User: An aspartate on a helix sits in the site I am studying, on the C-terminal domain of Arabidopsis thaliana VPS28 homolog 2. The binder is an antibody Fv.

Target: SNSASIVAECVQNFITSMDSLKLNMVAVDQVYPLLSDLSASLNKLSILPPDFEGKTKMKEWLSRLSKMGAADELTEQQSRQLHFDLESSYNSFMAAL

Starting design: VH: QVQLVESGGGVVRPGRSLRLSCAASGFTFSKHGMNWVRQAPGKGLEWVAYILRKGGLQYYRDSVKGRFTISRDDSKNTLYLQMNSLRTEDTAVYYCARMNELRPTPGRYVSAIDVWGLGTTVTVSS VL: DIVMTQSPLSLSVTPGEPASISCRSSQSFLPSNRRTYLDWYLQKPGHSPQLLIYLVSNRFSGVPDRFSGSGSGTEYTLKISRVEAEDVGVYYCMQRYGRAYTFGQGTKLEIK

Co-folded model of the target and the binder:
Amino acid sequence: SNSASIVAECVQNFITSMDSLKLNMVAVDQVYPLLSDLSASLNKLSILPPDFEGKTKMKEWLSRLSKMGAADELTEQQSRQLHFDLESSYNSFMAAL
Amino acid sequence: QVQLVESGGGVVRPGRSLRLSCAASGFTFSKHGMNWVRQAPGKGLEWVAYILRKGGLQYYRDSVKGRFTISRDDSKNTLYLQMNSLRTEDTAVYYCARMNELRPTPGRYVSAIDVWGLGTTVTVSS
Amino acid sequence: DIVMTQSPLSLSVTPGEPASISCRSSQSFLPSNRRTYLDWYLQKPGHSPQLLIYLVSNRFSGVPDRFSGSGSGTEYTLKISRVEAEDVGVYYCMQRYGRAYTFGQGTKLEIK
């Protein structure tokens, strides 16, 4: 596959993740797979440095979520922070293209 | 239309292993978390394990941790349960069950088990 | 693990009459800002379980409106306003709080 299709996958994963939070999908079993898909797609894109903010932030969130039960929910504060981290990472992603 | 079909059950002695399979059809398997739930003869339902979509996290009831492994192969639309070190108390019908996202109110989605398979029987006896 | 205790364990009902099944948890599912993951299932004789009610009170698609759920804290109730012959089977509540999910022991509903 080419870089354009990988970029499209990343954008789709960013958008899906942010939209899902707006729909109040905040349980671990709803959020973890979205961030896992996003993290995986970012790792495929070779033009991003290994320490790209988005990769680091998503790994931290995945680690936090892995310690919670599947039906456990992000608090309002956690949900707002995740949304902020996704937006910030998306903006940085777009700037790095 | 949506269908879950378990297989791999049988009669084994304590200490042996079995691998259960659950073939899924009629829906996009990779978009759903999946459960194993068992029911001992004449008894109630007992949750066994849960795997998130794409296989990122797995959860187990305490009595099976370290002995059972839930896994999935999304390319084959198949859920698995590897059962090692089987005990007589593991005797049951094993169901696979789909976790689905439901919409109880506008703007809110939650998960629930909505579809169950037919079950496969595991008997552990000496 | 959270223990779910159902009452009664067996229920015999004349067709057309109401039925009520309670489910008590060994601990409250609250903190106040959490959704209560308490679901109800029916297992008809010879069949796999089927979802009736999710999140305490939401009827699953296709479930008749004679079924309703309610409750909070440690006490939850499934009500059938008028029992029909097709309602025969074993009813289970289930909680999905934390890392371990647990079912109640079941309530067998029969027709007199």

How do they meet?

Model: That aspartate, Asp29, hydrogen-bonds to H:Tyr50 and H:Ser111. CDR-H2 covers Tyr32 and Pro33, while CDR-L1 engages Glu73. Every structure and outcome here is computed, not measured. H: and L: mark the binder's heavy and light chains, each numbered sequentially; target residues have no prefix. Each design modifies the best so far, the incumbent, and is compared with it.

User: How do H:Tyr109→Gly, H:Val110→Thr, L:Phe60→Ala and L:Arg99→Glu alter the interaction?

Model: The predicted interaction is about unchanged, so the start stays. Glycine gives up the ring's packing against Leu23 and Met25 but keeps the backbone hydrogen bond to Gln30, which needs no side chain. L:Glu99 loses arginine's bond to the Ser66 backbone; a new one from L:Arg34 to Asn24 may compensate.

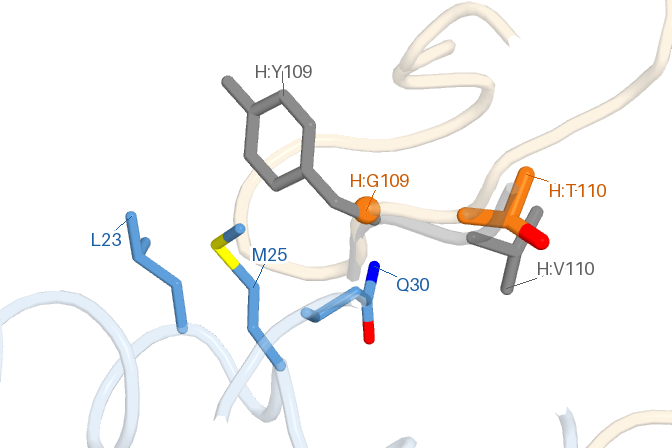
H:Tyr109→Gly and H:Val110→Thr near Leu23, Met25 and Gln30, with old side chains gray, new ones orange and target residues blue. In every panel, a dashed line is a polar contact in that particular model; the discussion ignores those that don't recur across predictions.

User: Are H:Lys54→Tyr, L:Arg34→Tyr, L:Gly98→Tyr and L:Arg99→His affinity-enhancing or affinity-reducing?

Model: They are expected to be strongly reducing. The swaps remove three positive charges, including the lysine paired with Asp37, and put a ring where glycine skirts Gly69 and Ala70. Lost attraction or crowding is plausible, but no reliable pose emerges to show either.

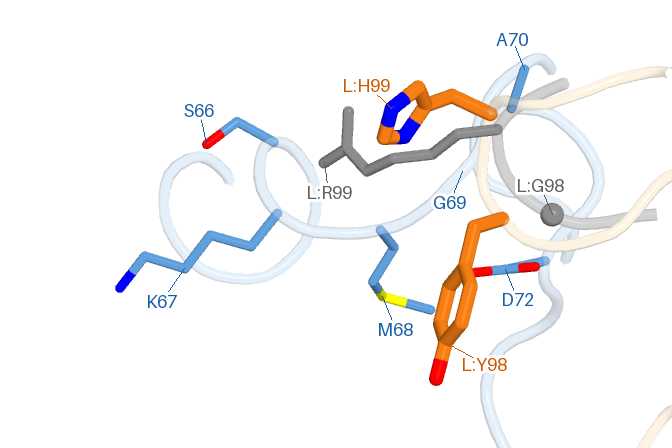
L:Gly98→Tyr and L:Arg99→His with Ser66, Gly69 and Ala70.

User: Would H:Lys54→Ser, H:Gly55→Thr and L:Asn33→Arg make binding weaker or stronger?

Model: Stronger, by prediction, and this becomes the incumbent. H:Ser54 trades the Asp37 salt bridge for packing against Tyr32 and Pro33, while H:Thr55 makes no lasting contact. L:Arg33 pairs with Asp72, and L:Arg34 bonds to the Thr75 backbone. Positive charge may suit that acidic loop, though no swap is isolated.

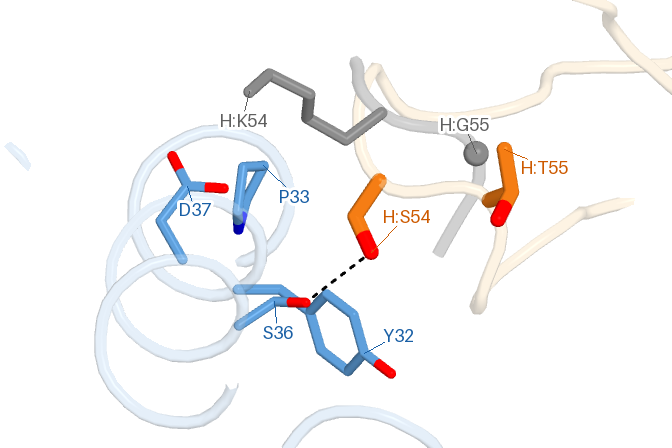
H:Lys54→Ser and H:Gly55→Thr beside Tyr32, Pro33 and Asp37.

User: Does a design with H:Glu101→Ile, H:Pro104→Ala, H:Ser111→Asn and L:Ser32→Glu retain less affinity?

Model: No, it is predicted to hold more, and all four swaps carry forward. The incumbent's H:Ser111 only grazes Asp29, whereas the longer asparagine hydrogen-bonds to it and rests against it. H:Ile101 surrenders a bond to Gln30 and brushes the hydrophobic Met25. The other two make no stable contact.

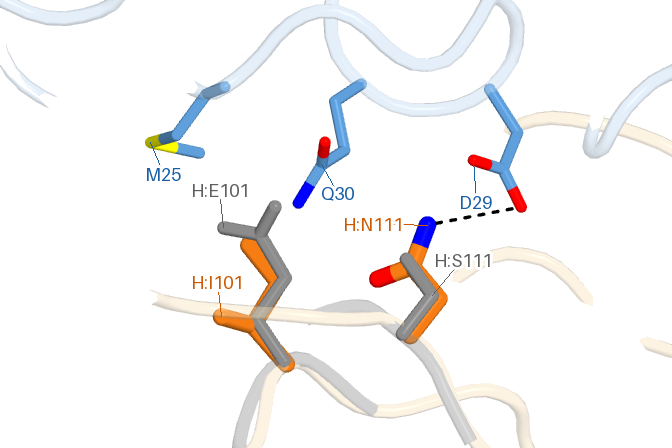
H:Ser111→Asn and H:Glu101→Ile near Met25, Asp29 and Gln30.

User: What do H:Thr55→His, L:Tyr37→Phe, L:Arg96→Val and L:Arg99→Leu do to the interaction?

Model: They leave it much the same in the model, and none is kept. Phenylalanine lacks the hydroxyl that bonds to Glu73, and H:Tyr59 loses its Met68 bond. In possible compensation, histidine bonds to Ser36, valine meets Ala71 and leucine meets Gly69.

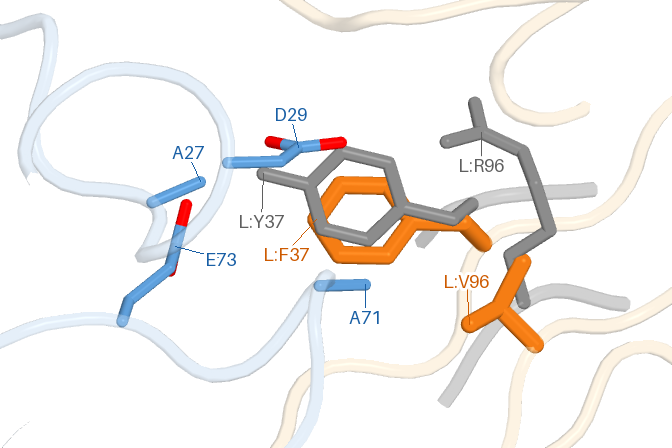
L:Tyr37→Phe and L:Arg96→Val near Asp29, Ala71 and Glu73.

User: Should H:Tyr59→Leu, L:Tyr37→Phe and L:Gly98→Gln enhance affinity or reduce it?

Model: A large reduction is expected. The hydroxyls serving the Met68 backbone and Glu73 both disappear, and glutamine adds bulk beside the Gly69 loop. The pose is too uncertain to interpret, but L:Phe37 also appears in the preceding neutral design, so suspicion leans toward the other two.

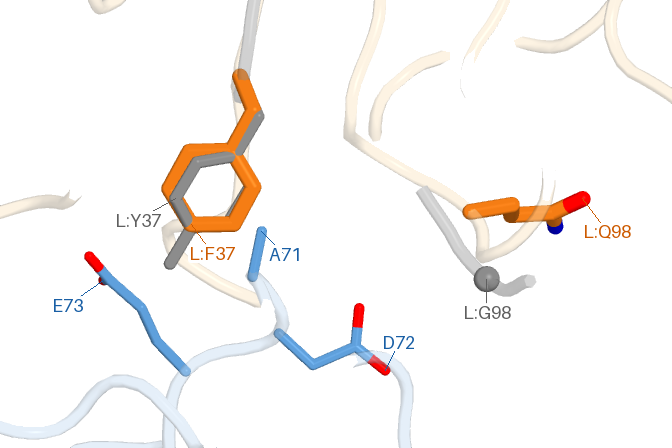
L:Tyr37→Phe and L:Gly98→Gln near Ala71, Asp72 and Glu73, with the old binder overlaid on the new pose.

User: Is binding weaker or stronger with H:Leu52→Glu, H:Arg53→Ile, H:Arg108→Asn and H:Val110→His?

Model: Far weaker, the prediction says. In the incumbent, H:Leu52 lies against Asp29, Tyr32 and Pro33, and H:Arg53 pairs with Asp37. Adding an acid and removing a base probably disfavors this acidic patch. The antibody settles into a different pose, with H:Glu52 bridging to Lys55 and Lys59.

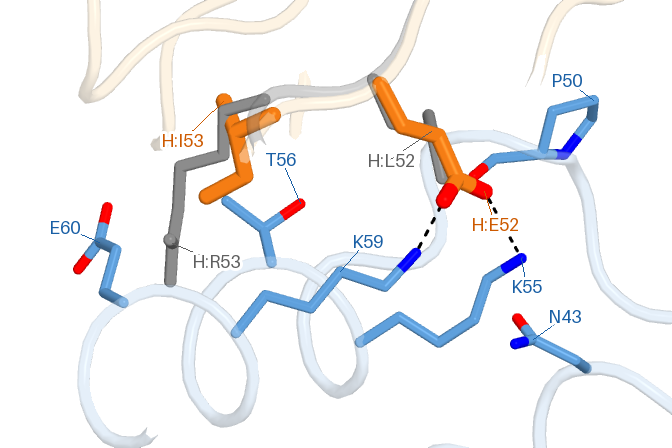
H:Leu52→Glu and H:Arg53→Ile near Lys55, Lys59 and Glu60, with the old binder overlaid on the new pose.

User: Do H:Leu57→Tyr, H:Tyr59→Trp, L:Tyr97→Leu and L:Arg99→Gln leave less affinity?

Model: Yes, far less is predicted. H:Tyr57 adds bonds to the Ser66 and Met68 backbones, but H:Trp59 loses tyrosine's Met68 bond, and packing at Asp29 and Ala71 loosens. The larger rings may shift the surrounding fit.

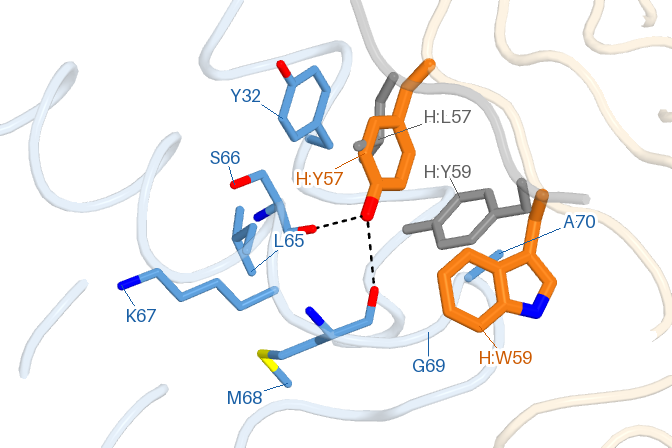
H:Leu57→Tyr and H:Tyr59→Trp beside Tyr32, Ser66 and Met68.

User: How does the interaction respond to H:Leu57→Tyr and H:Tyr59→Trp with L:Arg33→Lys?

Model: It is greatly diminished in the model. H:Tyr57 spreads onto Val28 and Ala70, and L:Lys33 pairs with Asp72, yet H:Trp59 disengages and H:Tyr50 lets go of Asp29. Both designs with this aromatic pair disturb Asp29, suggesting that contacts added nearby do not repay that loss.

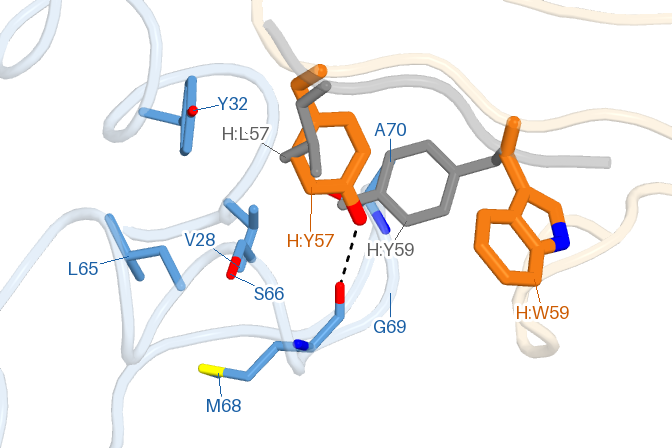
H:Leu57→Tyr and H:Tyr59→Trp with Val28, Tyr32, Met68 and Ala70.

User: Are H:Leu52→Ile, H:Thr55→Gly and L:Arg35→His enhancing or reducing?

Model: They are expected to be neither, so the incumbent stands. Isoleucine, similarly sized and hydrophobic, covers the same residues as leucine. L:His35 replaces the Glu73 salt bridge with a hydrogen bond and releases Asn24, which L:Arg34 picks up.

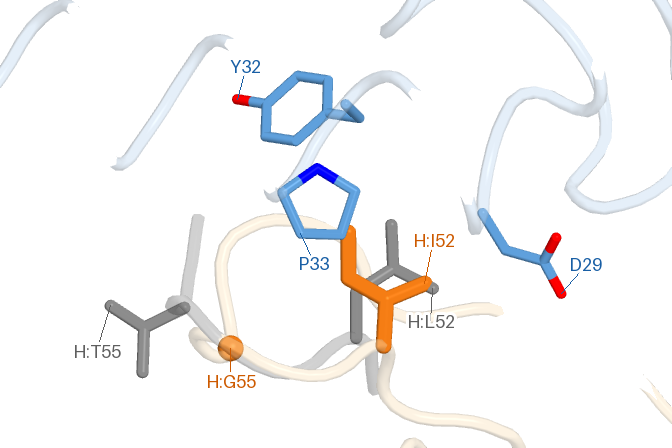
H:Leu52→Ile and H:Thr55→Gly near Asp29, Tyr32 and Pro33.

User: Would H:Arg53→Pro, H:Ser54→Gly, H:Asn111→Tyr and L:Tyr101→Ser weaken or strengthen binding?

Model: They are predicted to weaken it sharply. Proline and glycine abandon the salt bridge and hydrogen bond to Asp37. H:Tyr111 presses against Asp29 and Gln30 without asparagine's hydrogen bond. Both aspartates lose polar partners, a plausible cause.

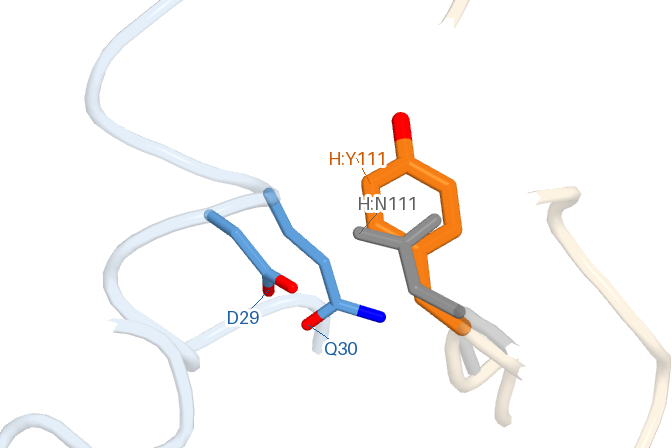
H:Asn111→Tyr beside Asp29 and Gln30.

User: Is less affinity retained with H:Arg53→Val, L:Arg35→Met and L:Arg96→Phe?

Model: Yes, computed affinity is much lower. Valine still touches Pro33 but cannot pair with Asp37, and methionine drops the links to Asn24 and Glu73. Phenylalanine gains packing from Gly69 to Ala71, apparently a poor exchange for those salt bridges.

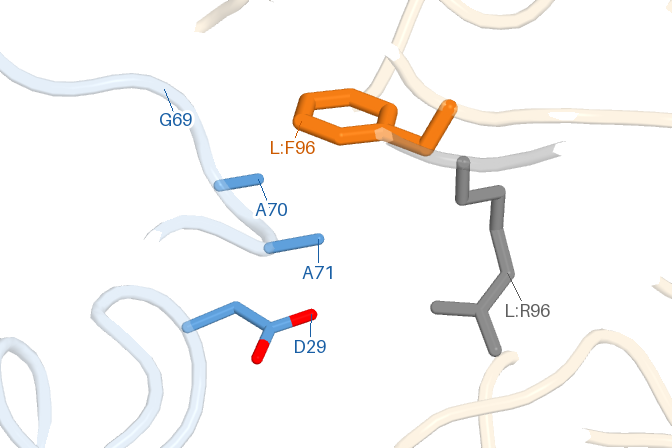
L:Arg96→Phe near Asp29, Gly69, Ala70 and Ala71.

User: How do H:Arg108→Ser, H:Ile113→Met and L:Pro31→Thr alter the interaction?

Model: The modelled interaction is enhanced, making this the incumbent. Unlike proline, L:Thr31 can donate a hydrogen bond, and it bonds to and packs against Glu73. L:Arg33 gains a bond to the Leu74 backbone, and H:Ile101 settles onto Met25. Neither swapped heavy-chain residue gains contact, though indirect effects remain possible.

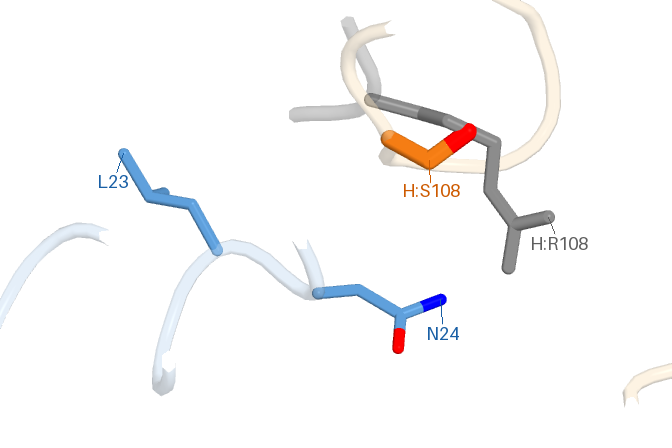
H:Arg108→Ser beside Leu23 and Asn24.

User: Do H:Ser54→Lys, H:Asn111→Ser and L:Arg33→Asn enhance or reduce affinity?

Model: A reduction is expected, with some doubt. All three restore starting residues. Lysine regains Asp37, and serine keeps the Asp29 bond without the packing. Asparagine loses arginine's reach across Val26 and the stretch from Glu73 to Glu76, which L:Arg34 only partly takes over.

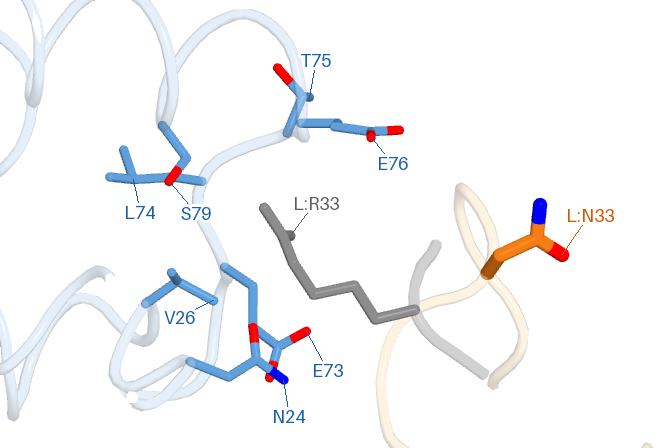
L:Arg33→Asn near Val26, Glu73, Leu74 and Thr75.

User: Would H:Ser108→Tyr, H:Met113→Ile and L:Arg33→Asn give weaker or stronger binding?

Model: Probably neither; predicted binding is roughly equal, and the incumbent stays. The bonds made by L:Arg33 vanish again, but L:Arg34 pairs with Asp72 and L:Arg35 adds bonds to Asn24 and Glu73. Neighboring arginines seem able to stand in. The swapped heavy-chain residues make little or no contact.

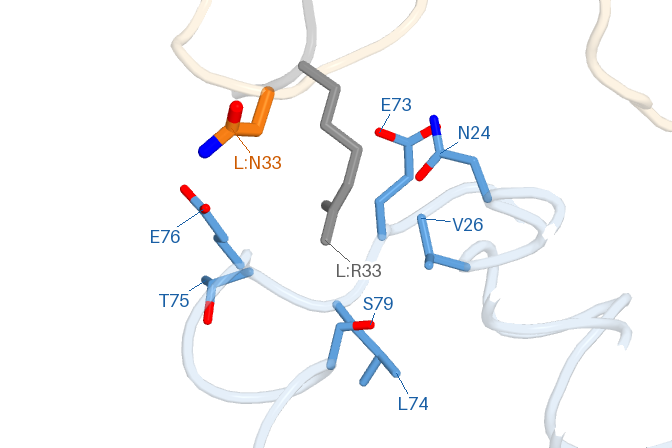
L:Arg33→Asn with Asn24, Glu73 and Glu76.

User: Does a design with H:Arg53→Asn, H:Asn111→Leu and L:Arg99→Val retain less affinity?

Model: Yes, it is predicted to retain less. H:Asn53 loses the Asp37 salt bridge. Leucine resembles asparagine in size and still touches Asp29, but its side chain cannot hydrogen-bond. Glu73 also loses its links to L:Thr31 and L:Arg35, so the cost may be spread across these acids.

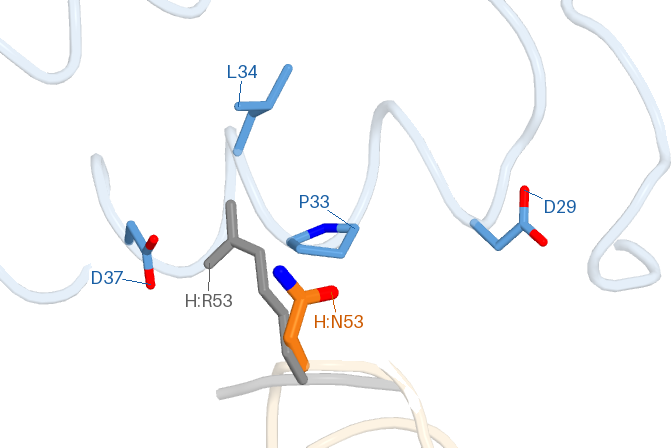
H:Arg53→Asn beside Pro33 and Asp37.

User: What happens to the interaction with H:Met99→Phe, H:Ser108→Ile and H:Asn111→Ser?

Model: The predicted interaction is greatly diminished. Serine bonds to Asp29 without packing, phenylalanine loses methionine's faint touch there, and H:Tyr109 leaves Leu23. These modest changes do not explain so large a drop.

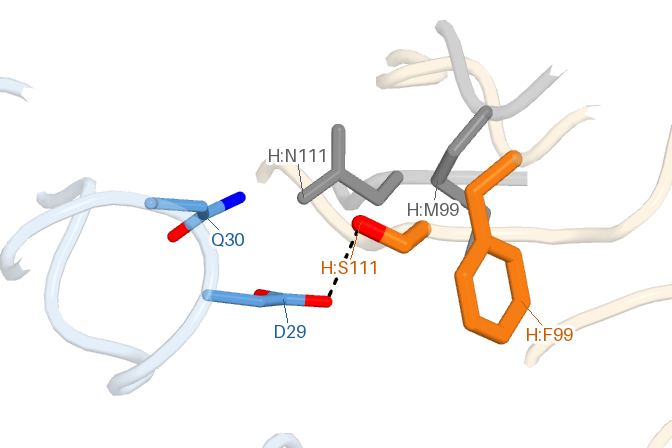
H:Asn111→Ser and H:Met99→Phe near Asp29 and Gln30.

User: Are H:Val110→Tyr, L:Thr31→Arg, L:Arg33→Asn and L:Arg35→Asn affinity-enhancing or affinity-reducing?

Model: They are expected to be slightly reducing. Glu73 loses the threonine bond and its salt bridges to both replaced arginines. However, L:Asn35 hydrogen-bonds to it and L:Arg34 forms a new bridge, perhaps softening the loss. H:Tyr110, like valine, only grazes Gln30.

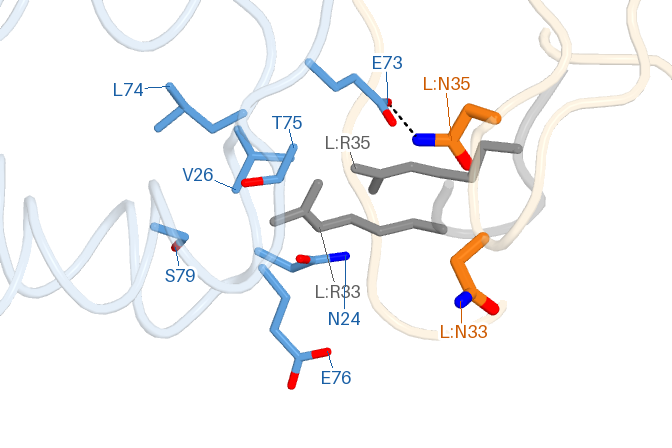
L:Arg33→Asn and L:Arg35→Asn near Asn24, Val26 and Glu73.

User: Which design is best overall?

Model: The incumbent, whose predicted binding is far better than the start's, with a confidently modelled interface. It combines H:Lys54→Ser, H:Gly55→Thr and L:Asn33→Arg; then H:Glu101→Ile, H:Pro104→Ala, H:Ser111→Asn and L:Ser32→Glu; then H:Arg108→Ser, H:Ile113→Met and L:Pro31→Thr.

Final design: VH: QVQLVESGGGVVRPGRSLRLSCAASGFTFSKHGMNWVRQAPGKGLEWVAYILRSTGLQYYRDSVKGRFTISRDDSKNTLYLQMNSLRTEDTAVYYCARMNILRATPGSYVNAMDVWGLGTTVTVSS VL: DIVMTQSPLSLSVTPGEPASISCRSSQSFLTERRRTYLDWYLQKPGHSPQLLIYLVSNRFSGVPDRFSGSGSGTEYTLKISRVEAEDVGVYYCMQRYGRAYTFGQGTKLEIK

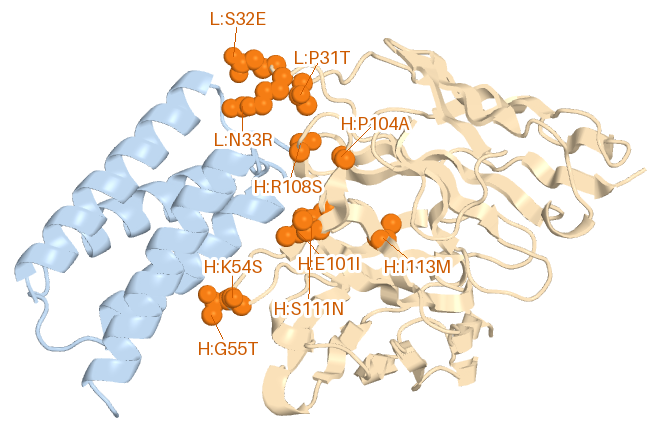
The whole final complex, with the target pale blue, the binder pale orange and side chains that differ from the start as orange spheres.

User: What does this target want from a binder?

Model: The predictions favor hydrogen-bond donors and positive charges facing its acids. Asp29 takes H:Tyr50, H:Asn111 and L:Arg96, while Asp37 takes H:Arg53. Glu73 takes L:Thr31, L:Arg33, L:Arg35 and L:Tyr37, a more forgiving group in which neighbors appear to cover for one another.

Around these, they favor medium-sized hydrophobic side chains: leucine or isoleucine at H:52 against Tyr32 and Pro33, H:Leu57 against Tyr32 and Ser66, and H:Ile101 against Met25. H:Tyr59 suits the loop from Met68 to Ala70, offering both a ring and a hydroxyl.

They disfavor an acid at H:52, removing H:Arg53, bulky hydrophobic residues at H:111, enlarging L:Gly98, and pairing H:Tyr57 with H:Trp59. Because the swaps come in groups, each preference is an inference, but extra packing repeatedly fails to make up for lost polar partners at Asp29 and Asp37.